The target was an IS1/IS1595 family N-terminal zinc-binding domain-containing protein from Dielma fastidiosa.

Target sequence: MKKKDAAEVRQIRERLMKLLSEERQPVCPTCNSKRIICYGHSSKQRYMCKTCGKTFSADKDTIFCASHQSKETWEHFIECELYKMTLKETANVLNLSVTTCYSMRHKLYAQCAKVKEMLEYQQ

Starting binder: GVREEARELKEKAEELLREVEEVLEKAEEQEPPSEDVVIIGIMLRFLVKDAIMNLEIVMATGDRERLEETKRAYEEPKEMTRMYRELFERSQ

Modelled complex:
Amino acid sequence: MKKKDAAEVRQIRERLMKLLSEERQPVCPTCNSKRIICYGHSSKQRYMCKTCGKTFSADKDTIFCASHQSKETWEHFIECELYKMTLKETANVLNLSVTTCYSMRHKLYAQCAKVKEMLEYQQ
Amino acid sequence: GVREEARELKEKAEELLREVEEVLEKAEEQEPPSEDVVIIGIMLRFLVKDAIMNLEIVMATGDRERLEETKRAYEEPKEMTRMYRELFERSQ
């Protein structure tokens, strides 16, 4: 069994960061077209389907949604998770509360539901 | 009750976690490892851990709504774990 080195951990962190910060482009709820443009604002981002002309709202779906933490903090948090550090260890290293780290962990793990699409693509 | 259902589902989720970790360990041992297979395994491991975290909350609180939400989500990680094992086998 091989140990992962720091370069491998950084490469994995970079890939995860890219995948988890990627905004999913909305799909038209009426015709399922991906031909979507930004079209104004309300409480949410609004879009217009260029195929059927229907307007609609959708939320962005990234780990940054409703997060007060910087990109750099998220990068370090993900590294701590890859090293399998405890919440207490992570909180100490990042100078954050354990409660904050627990919230970040839950948000990170929930966003990993994106793996379903990756598995379906590989079929 | 709610807490007992959560405990039972948590035991099943822990078995699933071990299965994911076994495949991921083998994928990490390949030379060279397939980065896609490793990344998918890591993300799937986190997803199963999320279910376990939610079930621990249900065991502490008795929150039926959270239990039902977690139960609905649990079926996908089972199927995804099967798909992940097949992906690893194809990558060898």
């Amino acid at each position: 069994m091989k140990k992962k080195d720091a370069a491998e951990v950084r490469q994995i962190r970079e890939r995860l960061m890219k995948l988890l910060s990627e905004e999913r482009q909305p799909v038209c709820p009426t015709c399922n077209s991906k031909r979507i443009i930004c079209y104004g604002h309300s409480s949410k981002q609004r879009y217009m389907c260029k195929t059927c002309g229907k307007t609609f709202s959708a939320d962005k779906d990234t780990i940054f949604c409703a997060s007060h933490q910087s990109k750099e903090t998220w990068e370090h948090f993900i590294e701590c998770e890859l090293y399998k550090m405890t919440l207490k260890e992570t909180a100490n290293v990042l100078n954050l509360s354990v409660t904050t780290c627990y919230s970040m962990r839950h948000k990170l793990y929930a966003q990993c539901a994106k793996v379903k699409e990756m598995l379906e693509y590989q079929q | 009750g709610v807490r007992e259902e959560a405990r039972e589902l948590k035991e099943k989720a822990e078995e699933l976690l071990r299965e994911v970790e076994e495949v991921l360990e083998k994928a990490e041992e390949q030379e060279p490892p397939s980065e896609d297979v490793v990344i998918i395994g890591i993300m799937l491991r986190f997803l199963v851990k999320d279910a376990i975290m939610n079930l621990e909350i249900v065991m502490a609180t008795g929150d039926r709504e959270r239990l039902e939400e977690t139960k609905r989500a649990y079926e996908e990680p089972k199927e995804m774990t099967r798909m992940y094992r097949e992906l690893f086998e194809r990558s060898q």

All structures and effects on binding described here came from computational predictions, not from measurements.

## Variant 1: positions 25 and 43

The starting binder was the first template, the design against which variants were compared. Phenylalanine in place of its Glu25 and tryptophan in place of Met43 were predicted to diminish binding sharply. Glu25 had only grazed target Met1, whereas Met43 lay against target Leu16, Cys112, Val115 and Met118. No reliable complex emerged, possibly because a rigid indole could not fit where flexible methionine had.

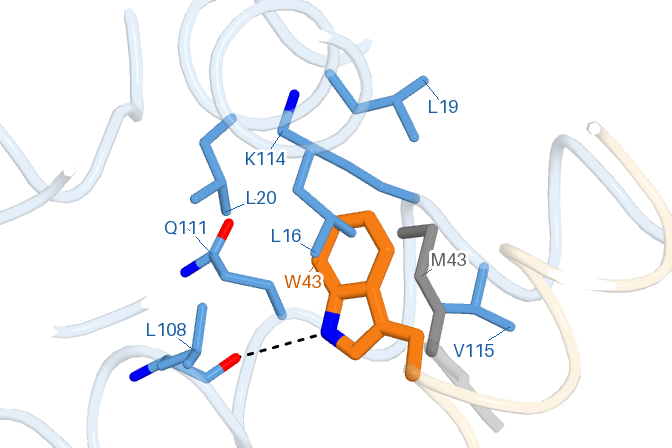
Tryptophan in place of binder Met43 near target Leu16, Leu108 and Val115, with the old side chain gray, the new one orange and target residues blue. In every panel, a dashed line is a polar contact in that particular model; only those that persist from model to model count as bonds in the text.

## Variant 2: positions 46 and 83

With leucine in place of Phe46 and phenylalanine in place of Met83, predicted binding fell steeply. Phe46, on the binder's second helix, had met target Glu81, Tyr109 and Cys112. Met83, on the third, had met target Leu119, Glu120 and Gln123. The variant could not be placed confidently, and either the lost ring or the added one may have spoiled the fit.

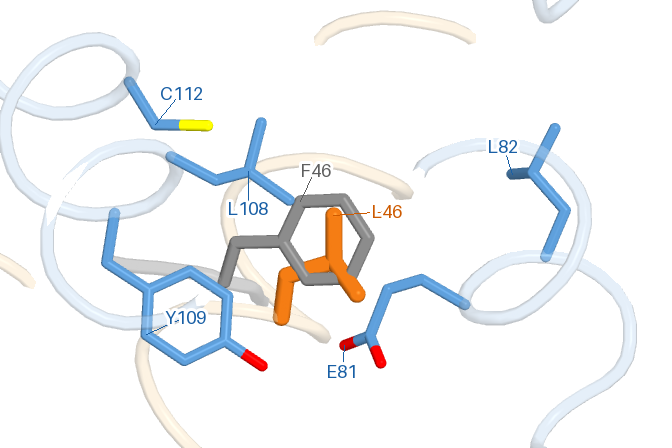
Leucine in place of binder Phe46, with target Glu81, Tyr109 and Cys112.

## Variant 3: positions 39 and 46

Leucine in place of Ile39 and isoleucine in place of Phe46 were predicted to diminish binding greatly, leaving no dependable pose. Ile39 had rested on target Ile12, Arg15 and Leu16. Both mutations kept hydrophobic character, suggesting that shape mattered too.

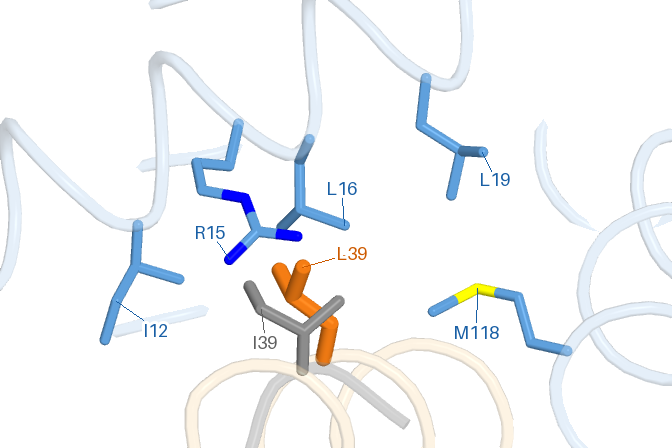
Leucine in place of binder Ile39, with target Ile12, Arg15 and Leu16.

## Variant 4: positions 77 and 84

Lysine in place of Pro77 and phenylalanine in place of Tyr84 were predicted to boost binding, and this variant became the template. Position 77 made no lasting target contact and position 84 only brushed target Leu119, both before and after, so contacts did not explain the gain. Removing a proline may have steadied the third helix, though neither mutation was tested alone.

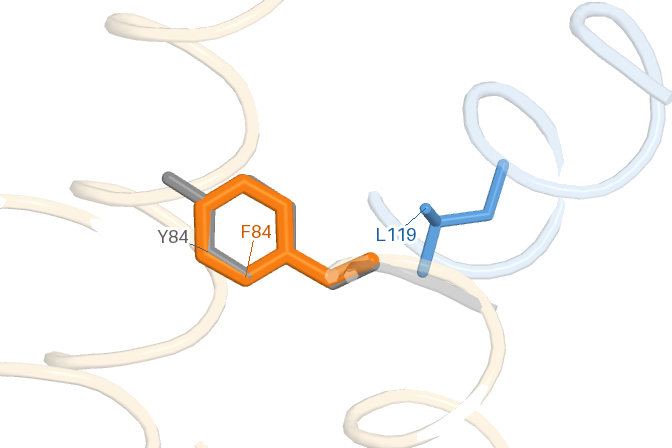
Phenylalanine in place of binder Tyr84, with target Leu119.

## Variant 5: positions 50 and 75

Histidine in place of Asp50, paired with arginine in place of Glu75, brought a large drop in predicted binding. Asp50 had hydrogen-bonded to target His106 and leaned on Tyr109. Histidine kept both contacts and added packing against target His106 and Ala110, while position 75 stayed off the target. However, the binder shifted: its Ile40 left target Val115 and Leu119, and its Glu76 lost a salt bridge to target Lys116, perhaps disturbed by the neighboring charge reversal.

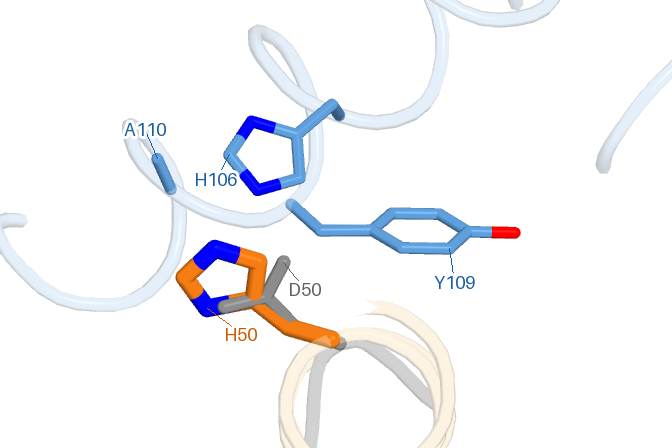
Histidine in place of binder Asp50, with target His106, Tyr109 and Ala110.

## Variant 6: positions 57 and 84

Arginine in place of Ile57 and aspartate in place of Phe84 were predicted to diminish binding severely. Ile57 had lightly touched target Tyr102 and His106, and Phe84 target Leu119. No convincing pose remained. Charges at these formerly nonpolar sites may have upset the interface edge or the binder's own packing.

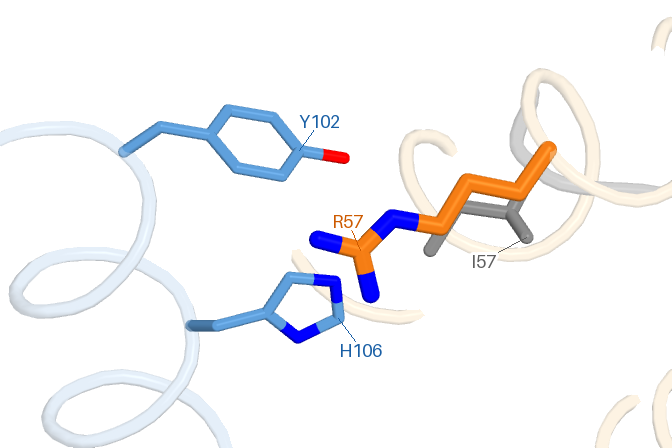
Arginine in place of binder Ile57, overlaid on the template's pose, with target Tyr102 and His106.

## Variant 7: positions 50 and 72

Combining histidine in place of Asp50 with glutamate in place of Arg72 greatly diminished predicted binding. The pose moved, and His50 found no stable contact. Binder Ile40 and Met43 lost target Val115, and the salt bridge from Glu76 to target Lys116 broke. Position 72 had no steady target contact in either form, so any effect from it was probably indirect.

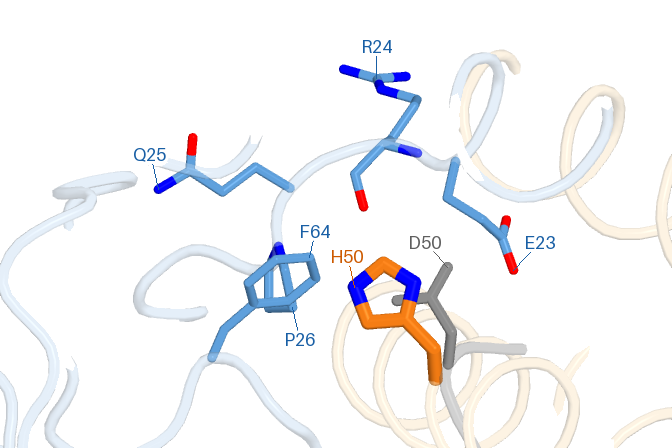
Histidine in place of binder Asp50, with the old binder overlaid on the new pose, near target Arg24, Gln25 and Phe64.

## Variant 8: positions 45 and 50

Leucine in place of Arg45 and histidine in place of Asp50 were predicted to diminish binding markedly. Leucine removed a positive charge near target Lys84 but made no steady contact itself. His50 engaged target His106, Tyr109 and Ala110, and binder Asn54 gained a hydrogen bond to His106. Lost packing may have outweighed this: binder Ile40, Phe46 and Met83 parted from target Val115, Glu81 and Leu119, respectively.

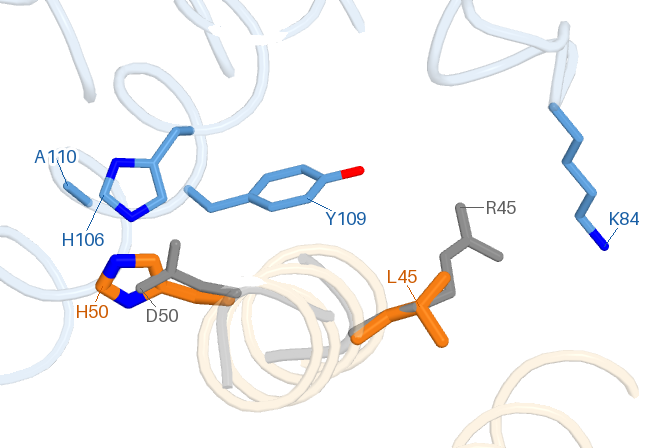
Leucine in place of binder Arg45 and histidine in place of Asp50, with target Lys84, His106, Tyr109 and Ala110.

## Variant 9: positions 8 and 66

Arginine in place of Glu8 and leucine in place of Arg66 left predicted binding essentially unchanged, and the template stayed. Neither position, on the first and third helices, held a target contact before or after.

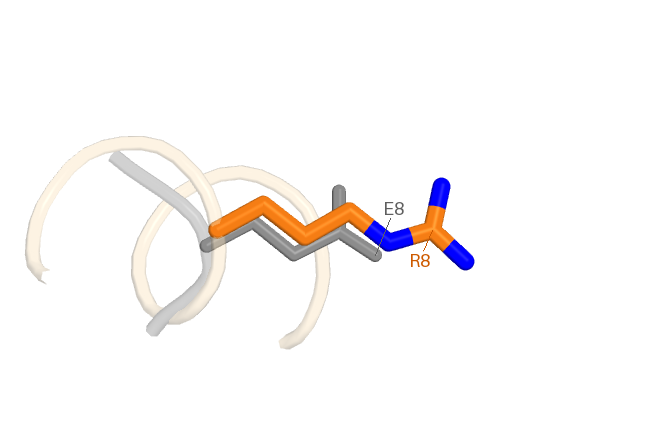
Arginine in place of binder Glu8, with no target residue close enough to draw.

## Variant 10: positions 25 and 35

Predicted binding with glutamine in place of Glu25 and proline in place of Glu35 was much diminished. In this template Glu25 lay against target Met1, whereas glutamine only skimmed Met1 and Lys2. Proline still touched target Arg15 but could not form glutamate's salt bridge with it, a plausible cause of the decline.

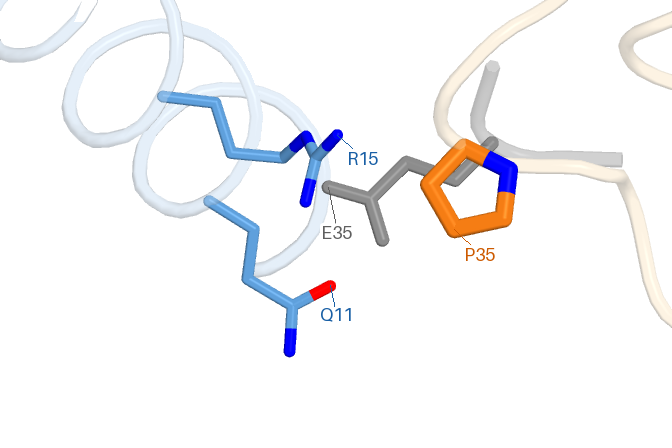
Proline in place of binder Glu35, with target Gln11 and Arg15.

## Variant 11: positions 49 and 83

Leucine in place of Lys49 and glutamine in place of Met83 were predicted to diminish binding strongly. Leucine preserved the contact with target Tyr109, but the more polar glutamine let go of target Leu119, Glu120 and Gln123. Binder Arg45 newly touched target Lys84, while Ile40 lost target Val115 and Arg90 lost its hydrogen bond to the backbone of target Gln122.

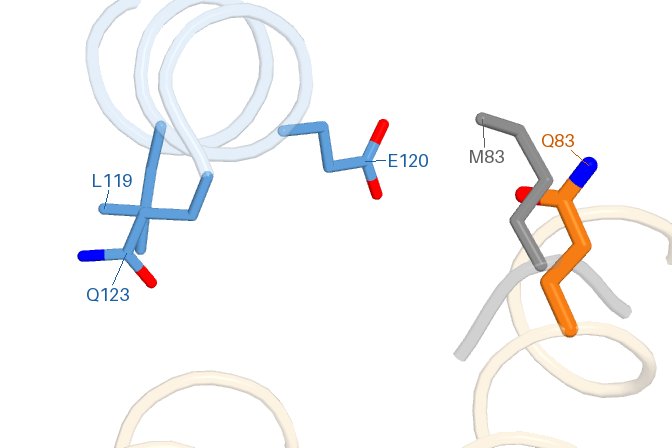
Glutamine in place of binder Met83, with target Leu119, Glu120 and Gln123.

## Variant 12: positions 25 and 83

A steep fall in predicted binding followed aspartate in place of Glu25 and glutamine in place of Met83. The shorter aspartate no longer reached target Met1, and glutamine again made no lasting contact. Binder Ile40 lost target Val115, and both Ile40 and Met43 lost target Met118. The repeated pattern suggested that Met83 helped anchor the binder along the target's last helix.

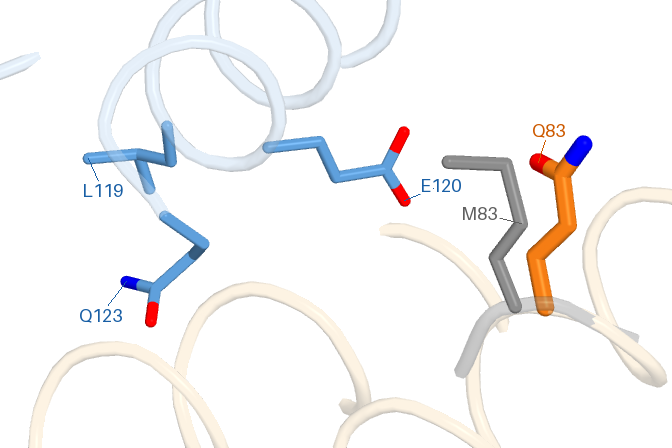
Glutamine in place of binder Met83, beside target Leu119, Glu120 and Gln123.

## Variant 13: positions 40 and 90

Tryptophan in place of Ile40 and tyrosine in place of Arg90 were predicted to diminish binding heavily. Neither ring settled on the target, forfeiting isoleucine's packing on target Val115, Met118 and Leu119 and arginine's hydrogen bond to target Gln122. Binder Glu28, Met43 and Met80 also lost contacts. Tryptophan may have been too bulky for this nonpolar patch.

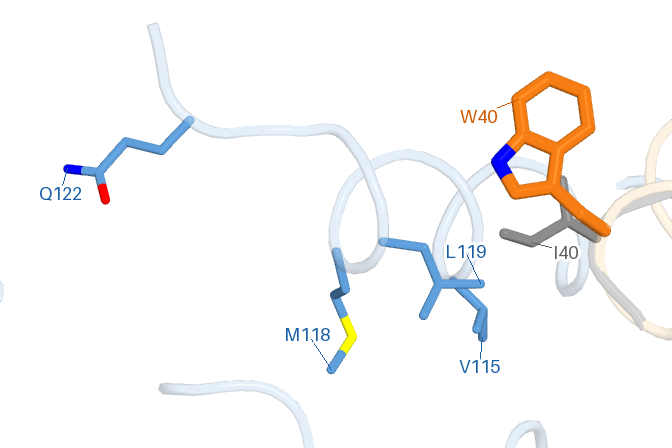
Tryptophan in place of binder Ile40, with target Val115, Met118, Leu119 and Gln122.

## Variant 14: positions 42 and 43

With tryptophan in place of Ile42 and leucine in place of Met43, predicted binding diminished greatly. Tryptophan kept isoleucine's contacts with target Ile12 and Leu82 and reached Lys4. Leucine held target Leu16 and Val115 but missed Cys112 and Met118, probably for lack of reach. Binder Arg45 met target Lys84, but Glu28 stopped packing on target Lys4 and Asp50 lost its hydrogen bond to target His106.

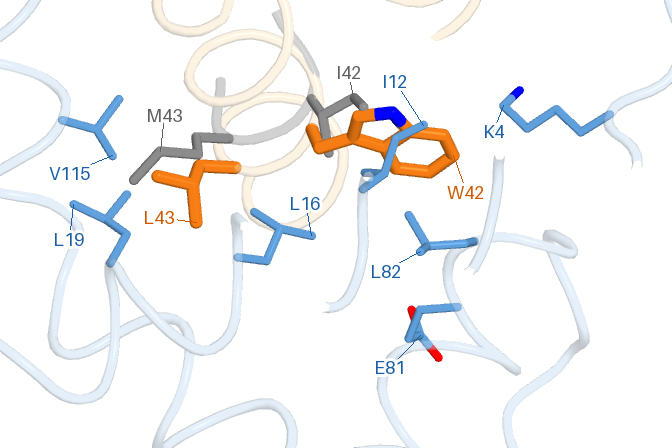
Tryptophan in place of binder Ile42 and leucine in place of Met43, with target Lys4, Ile12, Leu16, Leu82 and Val115.

## Variant 15: positions 44 and 87

Methionine in place of Leu44 and histidine in place of Leu87 were predicted to diminish binding. Position 44 remained marginal, now grazing target Leu119 as well as Val115, and histidine lay on target Gln122 as leucine had. Binder Met80 gained target Val115, but Arg90 lost its hydrogen bond to Gln122, which may account for the decline.

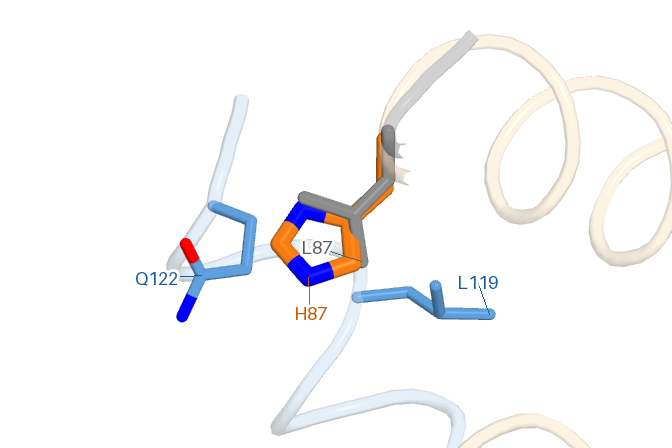
Histidine in place of binder Leu87, with target Leu119 and Gln122.

## Variant 16: positions 50 and 66

Histidine in place of Asp50 and leucine in place of Arg66 were predicted to boost binding, and both were kept. His50 hydrogen-bonded to target His106 and packed against His106, Tyr109 and Ala110. Binder Asn54 also bonded to His106, while Leu66 stayed off the target. Unlike in the earlier His50 variants, no contacts were lost elsewhere. Histidine's broader contact therefore seemed useful only while the remaining interface held, although a contribution from Leu66 could not be excluded.

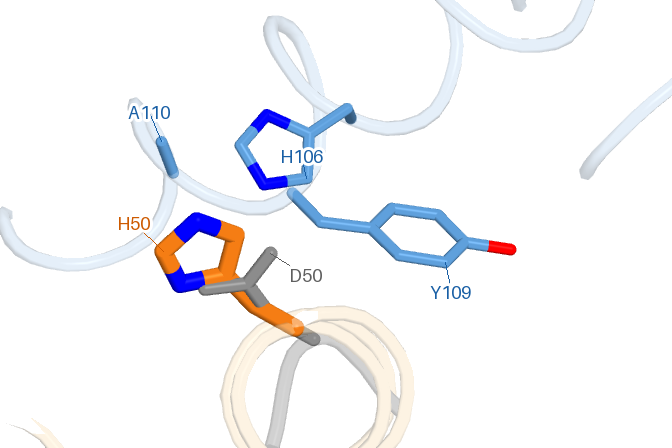
Histidine in place of binder Asp50, beside target His106, Tyr109 and Ala110.

## The final design

Variant 16 was the best overall. Carrying His50, Leu66, Lys77 and Phe84, it had a confidently modelled interface and was predicted to bind far better than the starting binder.

Final binder: GVREEARELKEKAEELLREVEEVLEKAEEQEPPSEDVVIIGIMLRFLVKHAIMNLEIVMATGDRELLEETKRAYEEKKEMTRMFRELFERSQ

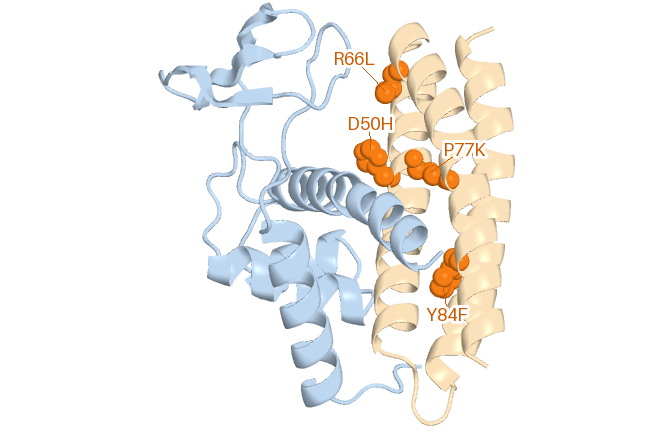
The final complex, with the target pale blue, the binder pale orange and side chains that differ from the start as orange spheres.

Mutations always came in pairs, so preferences at single positions remained inferences. The predictions favored a closely fitted nonpolar center on the binder's second helix: isoleucines at 39, 40 and 42 against target Ile12, Leu16, Leu82 and Val115, a long, flexible Met43 reaching target Cys112 and Met118, and an aromatic Phe46 by target Tyr109. On the third helix, they favored methionines at 80 and 83 against target Leu119, and a helix without Pro77.

Around this center, the favored design had acidic residues at binder positions 28, 35, 36 and 76 facing target Lys4, Arg15 and Lys116, with Arg90 bonding to the backbone of target Gln122. His50 and Asn54 suited target His106, provided the other contacts survived. The predictions disfavored variants with tryptophan in the center, aliphatic replacements for Phe46, glutamine at 83, proline at 35 or new charges at 57 and 84, and consistently those that pulled binder Ile40 away from target Val115.